Mutations in a nanobody designed against DsrE

The target is the bacterial sulfur reduction protein DsrE: MTDNVVIVLSCGTDNPNRSTRALFLAMAAHKEGKNVTVFLLDDGVNIAIQGITENIRAATGDSADDHLSYLQANNVPILVCTPCAKYRRMTEENMIEGARLATGAELIGLSCNGTVISL

The starting nanobody, numbered sequentially along the chain, is: EVQLVESGGGLVQPGGSLRLSCAASGRTIRYPAMAWYRQAPGKGRELVAGILGKDRITYADSVKGRFTISRDNAKNTLYLQMNSLRPEDTAVYYCAAVRYARRGWGSPDGSRFDYWGQGTLVTVSS

Here is the predicted structure of the unmutated complex.
Amino acid sequence: MTDNVVIVLSCGTDNPNRSTRALFLAMAAHKEGKNVTVFLLDDGVNIAIQGITENIRAATGDSADDHLSYLQANNVPILVCTPCAKYRRMTEENMIEGARLATGAELIGLSCNGTVISL
Amino acid sequence: EVQLVESGGGLVQPGGSLRLSCAASGRTIRYPAMAWYRQAPGKGRELVAGILGKDRITYADSVKGRFTISRDNAKNTLYLQMNSLRPEDTAVYYCAAVRYARRGWGSPDGSRFDYWGQGTLVTVSS
């Protein structure tokens, strides 16, 4: 009985293919009716910076912007690792709508109650 | 490229109703945030109503209870139902959209929106 999917992403602009795939999988899981959460770690927190996905170009040709637009339109939670964001001087004020700071404890709780796909 | 095309404006008597539509076309099939702004002669542009996702809605105080914003994501269409119209509602109404929502997305001046239509005139006059 698990309809919960956690997409953990540790790459941002440093790996445009992987970051685009993670956002695609979050969208695909939501389209399959799953309860989706995106958890951003390390360089993946850059995805939550306003405007950053404009600079992501995947070799597969699909758009990280389009995937992110889908997630926002459907209120999919986007959780951002607090120490990773703090190191990069991010605040919730300069993040995209729908993103919030979160803790490792929250990620562990999610992982205990759902399927994790980590990229 | 993205195009927003408004329709439904016109001349209406005070107390009347109009329904504005905004059709979005182009490559993108979803906009997390869309909004209606208006500009009366000699005034700055102001927010009328905005919607993020399916149910996060904001209205200007001057239109609460009279106007209803809605969207049809399958058709990429934004609507504004305007009831109990008053002469002070006379303005050019603009549709606005953005591909990903920034914090403060429903700003009074529209600075958070990247795509804009050409506008449709609404005149409320007896």

Every structure and outcome here is a computed prediction, not a laboratory measurement.

1. With R30Y/P32Y in CDR1, predicted binding rises sharply, and this mutant becomes the reference. The starting nanobody cannot be placed reliably on DsrE, whereas the mutant docks with its Y30 against target Y70. Its Y32 finds no lasting partner. The aromatic pairing is a plausible source of the gain, although replacing the proline may also let the loop change shape.

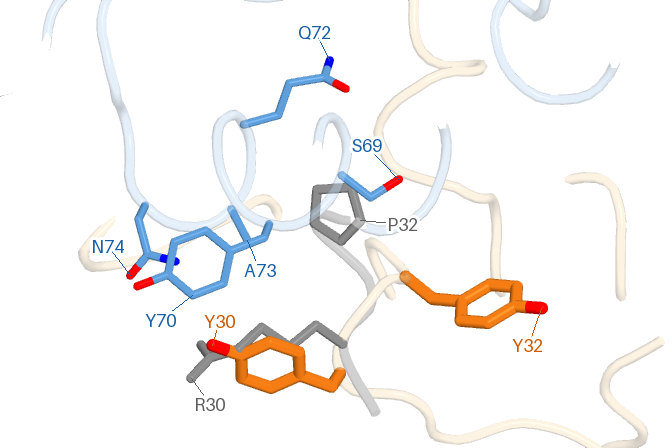
R30Y/P32Y near target S69, Y70, Q72, A73 and N74, with old side chains in gray, new ones in orange and target residues in blue. The close-ups each come from a single predicted structure, whose polar contacts are dashed; the text goes by what most predictions agree on, which may be fewer bonds.

2. The predicted outcome of Y30F/G104P is a loss of binding. F30 still lies against target Y70, and P104 in CDR3 rests on target Q50, which the glycine only grazed. Elsewhere, hydrogen bonds disappear from binder R56 to target Q72 and N75, and from binder R112 to target Q50. A stiffer CDR3 or the missing hydroxyl could be responsible.

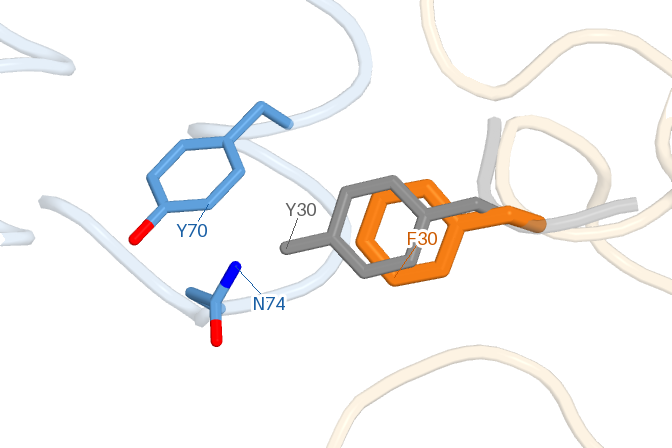
Y30F beside target Y70 and N74.

3. Introduced into the reference, Y30F/G53I produces a large loss in predicted binding, leaving no dependable docked structure. In the reference, G53 of CDR2 just brushes target A73, so there may be little room for a branched side chain. That effect cannot be separated from Y30F.

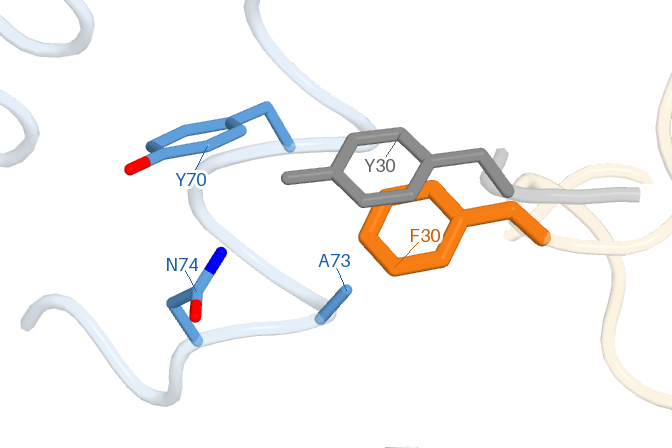
Y30F with target Y70, A73 and N74.

4. The Y30F/R102Y mutant is predicted to perform far worse than the reference, and its placement is also uncertain. R102 in CDR3 normally sits against target G51 and forms a salt bridge with target E54. Tyrosine cannot supply that charge, a likely cost, though Y30F again clouds the comparison.

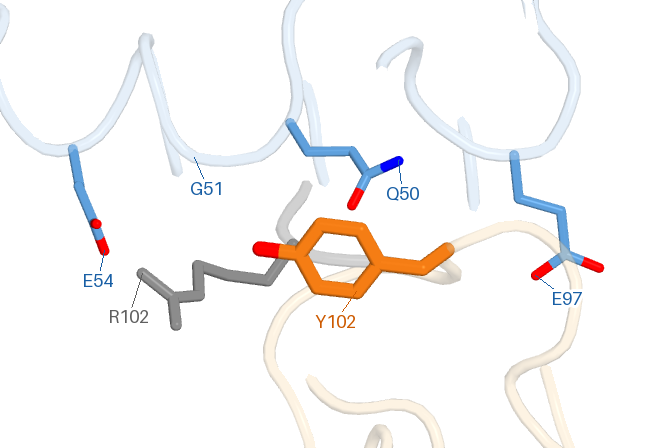
R102Y, overlaid on the reference pose, with target Q50, G51, E54 and E97.

5. Given K54T/R103T, modelled binding drops. In CDR2, T54 keeps the main-chain hydrogen bond to target A73 and adds one through its hydroxyl, while binder D55 takes over the link to target N75. In CDR3, T103 gives up the salt bridge, packing and backbone pairing that arginine has with target E97, and merely skims target Q50. Position 103 therefore looks the more costly change.

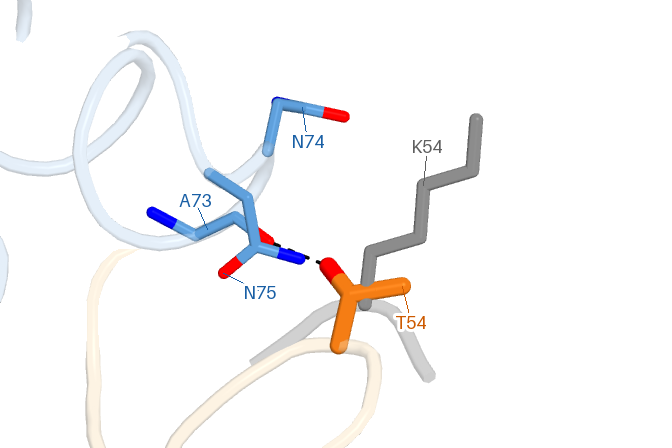
K54T alongside target A73, N74 and N75.

6. The computed result of R56L/R99K is a large loss, with no convincing binding mode. In the reference, binder R56 hydrogen-bonds to target Q72 and N75 and pairs with target E97, none of which a leucine side chain can do. Binder R99 bridges target D65 and D66; lysine keeps the charge but may span those carboxylates less well than a guanidinium group.

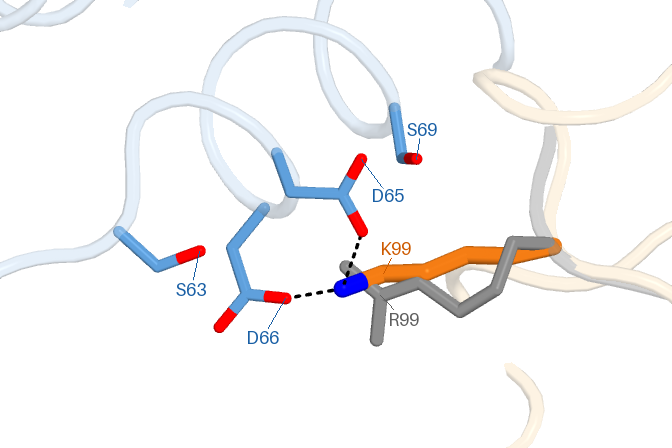
R99K near target S63, D65, D66 and S69.

7. Placed in the reference, Y100R/G104N lowers predicted binding. Binder Y100 lies across target S69, Q72 and A73, whereas the arginine forms a salt bridge with target D65, hydrogen-bonds to S69 and leans on L68 and I96. N104 hardly reaches the target. The nanobody shifts, gaining some contacts but losing CDR1's packing on target Y70 and D66 and the backbone pairing of binder K54 with target A73. The new contacts apparently do not repay that displacement.

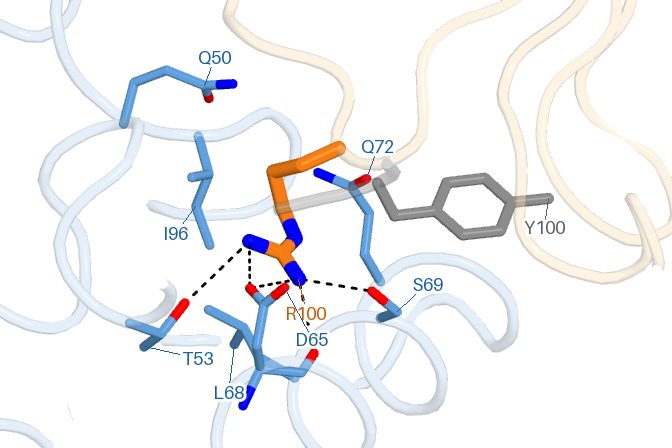
Y100R among target Q50, D65, L68, S69, Q72 and I96.

8. The Y31R/R99F/R103K mutant is expected to bind far less well than the reference, and it has no reliable pose. The mutations remove the CDR1 ring that covers target D66 and S69, take away the charge facing target D65 and D66, and shorten the side chain at target E97. Phenylalanine beside the aspartates seems the poorest match, but any of these could contribute.

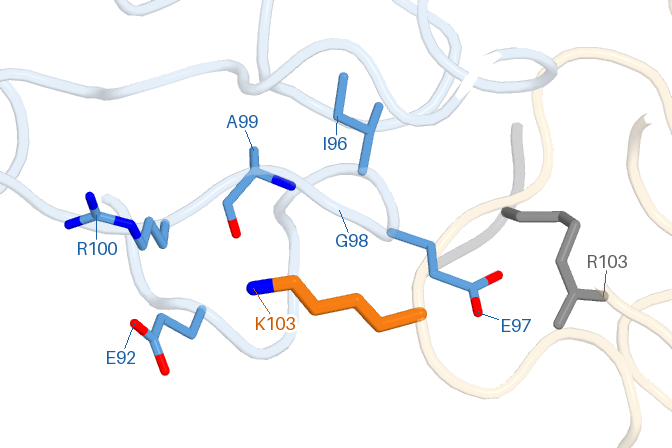
R103K, superposed on the reference pose, with target E92, I96, E97 and their neighbours.

9. With R99S/A101R, predicted binding falls steeply and the docking becomes ambiguous. Serine cannot replace the salt bridges to target D65 and D66. In the reference, binder A101 tucks against target L68 while its backbone hydrogen-bonds to target G51, S69 and Q72, so arginine is probably too bulky for such a close approach.

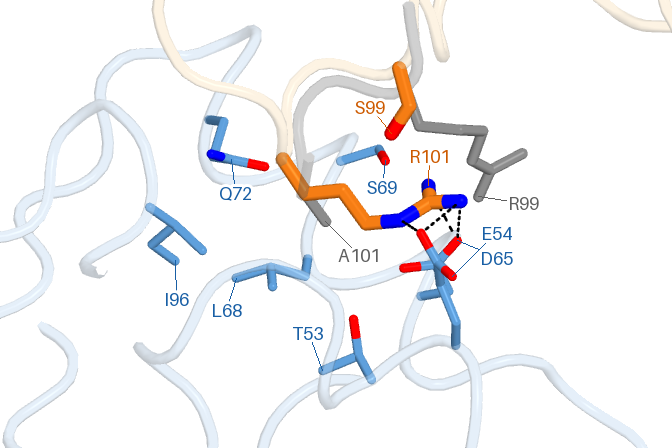
R99S/A101R near target E54, D65, L68, S69 and Q72.

10. The predicted outcome of R103Y/W105Y is an improvement, and this mutant is the new reference. Y103 keeps the backbone pairing and packing with target E97, without the salt bridge. Y105 stays on target E92 but lacks the tryptophan's contacts with target G98 and A99. Binder R56 also loses its hydrogen bonds, and binder R102 leaves target G51. These are all losses, so the contacts do not explain the gain.

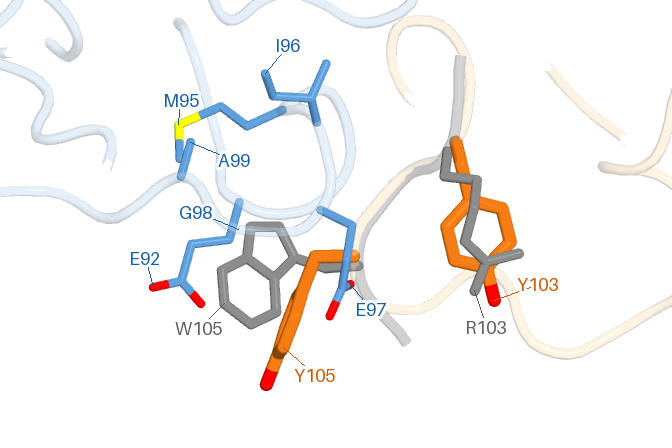
R103Y/W105Y beside target E92 and the stretch from M95 to A99.

11. Added to that reference, Y103R/Y105K/F113M produces a gain in predicted binding and is carried forward. The restored R103 recovers its salt bridge to target E97, and K105 forms one with target E92, where tyrosine only packed. Binder position 113 has no persistent target contact before or after, and binder R112 loses its hydrogen bond to target Q50. Charge matching at the glutamates is the likeliest explanation, though no mutation is tested alone.

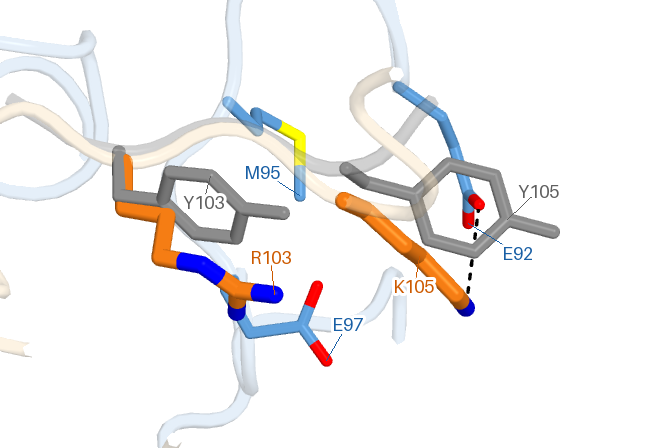
Y103R/Y105K with target E92, M95 and E97.

12. The Y31R/G53M mutant is computed to perform far worse than the new reference. R31 gains a salt bridge to target D66 but abandons the tyrosine's packing on target S69 and Y70, while M53 reaches target E97. Several polar contacts break: binder K54 to target N75, binder R99 to target D66, and binder A101 to target S69. Either the lost ring or the added bulk in CDR2 may unseat the loops.

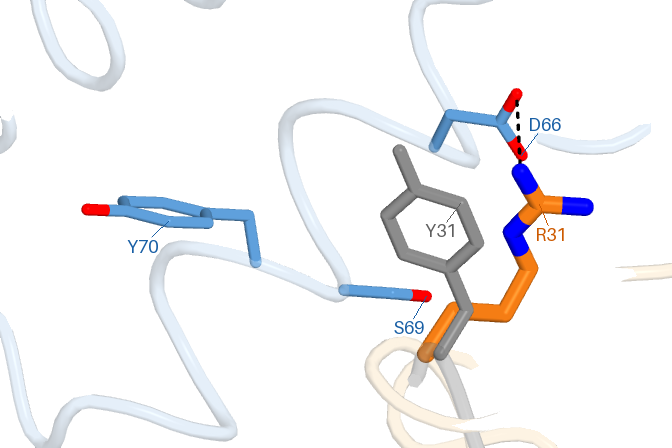
Y31R facing target D66, S69 and Y70.

13. Given Y31F/K54D/K105W, expected binding drops heavily, and no trustworthy complex emerges. F31 keeps the ring but lacks the hydroxyl, and W105 cannot form the salt bridge to target E92. Binder K54 contacts target A73 and N75 through its backbone, yet an aspartate there could still be unwelcome near so acidic a surface.

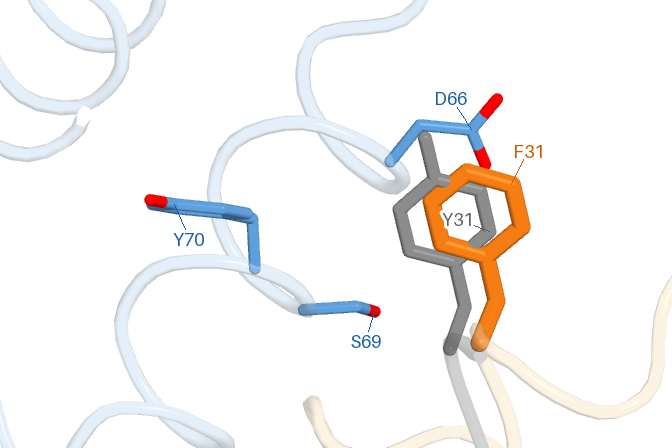
Y31F next to target D66, S69 and Y70.

14. For R102Q/R103G, the modelled outcome is a large loss. Q102 stays against target E54 and hydrogen-bonds to target D65, but the salt bridge is gone. G103 loses both the charge pairing and the backbone hydrogen bond with target E97, and binder K105 parts from target E92. A less positive, more flexible CDR3 probably holds these glutamates poorly.

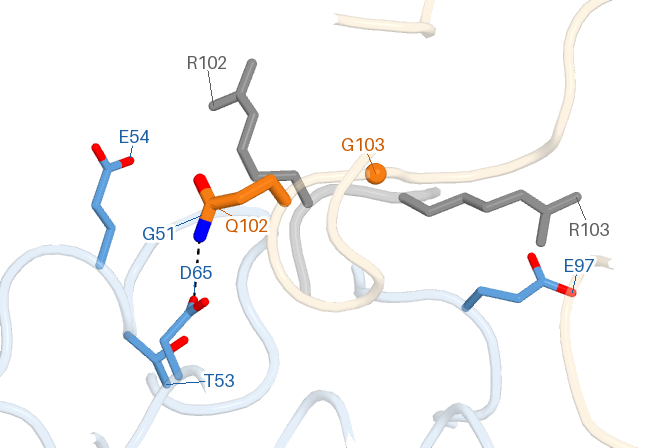
R102Q/R103G with target G51, T53, E54, D65 and E97.

15. Introduced into the reference, K54S/R103Y weakens predicted binding. S54 hydrogen-bonds to target N75 but loses the main-chain pairing with target A73. Y103 keeps its backbone bond to target E97 and trades the salt bridge for packing, while binder K105 loses its bridge to target E92. Since Y103 is also part of the gain in mutant 10, its effect may depend on its neighbours, or K54S may be the cause.

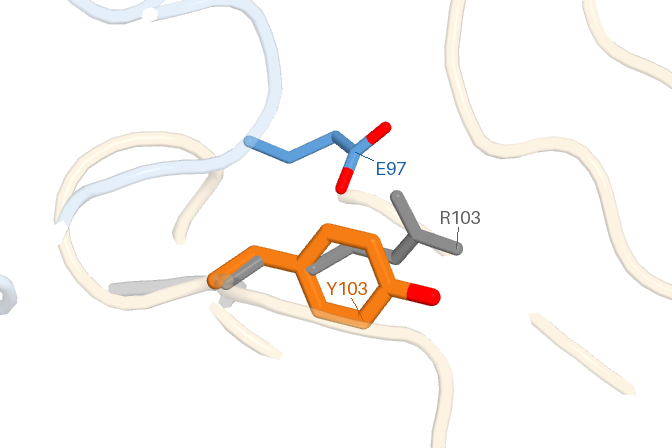
R103Y beside target E97.

The best design overall is mutant 11, which carries R30Y/P32Y/W105K/F113M relative to the start. It is predicted to bind far better than the starting nanobody, with moderate confidence in the modelled interface.

Its sequence is: EVQLVESGGGLVQPGGSLRLSCAASGRTIYYYAMAWYRQAPGKGRELVAGILGKDRITYADSVKGRFTISRDNAKNTLYLQMNSLRPEDTAVYYCAAVRYARRGKGSPDGSRMDYWGQGTLVTVSS

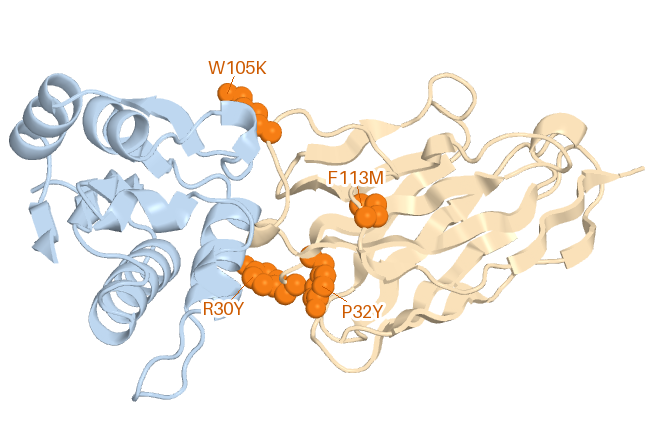
The whole final complex, with DsrE in pale blue, the nanobody in pale orange and the side chains that differ from the start as orange spheres.

The predictions favor a positively charged binder for this acidic face of DsrE. In CDR3, R99 pairs with target D65 and D66, R102 with target E54, R103 with target E97, and K105 with target E92, while R56 of CDR2 also reaches target E97. Binder position 103 accepts tyrosine in one setting, and every improved design keeps its backbone bond to target E97.

They also favor tyrosines against the target helix. Binder Y30 lies on target Y70 and, in the final model, hydrogen-bonds to target N74, which may be why all the Y30F mutants fare worse. Binder Y31 covers target D66, S69 and Y70, and binder Y100 covers target S69, Q72 and A73. Small residues at binder positions 53 and 101 appear to let the main chain approach closely, with K54 pairing to target A73 and A101 to target G51.

The changes to avoid, as far as combined mutations can show, are bulk at those small positions, arginine in place of the tyrosines on the helix, and loss of the arginines at binder positions 99 and 102. A new salt bridge brings no predicted benefit in the mutants where it comes at the expense of the helix packing and backbone hydrogen bonds.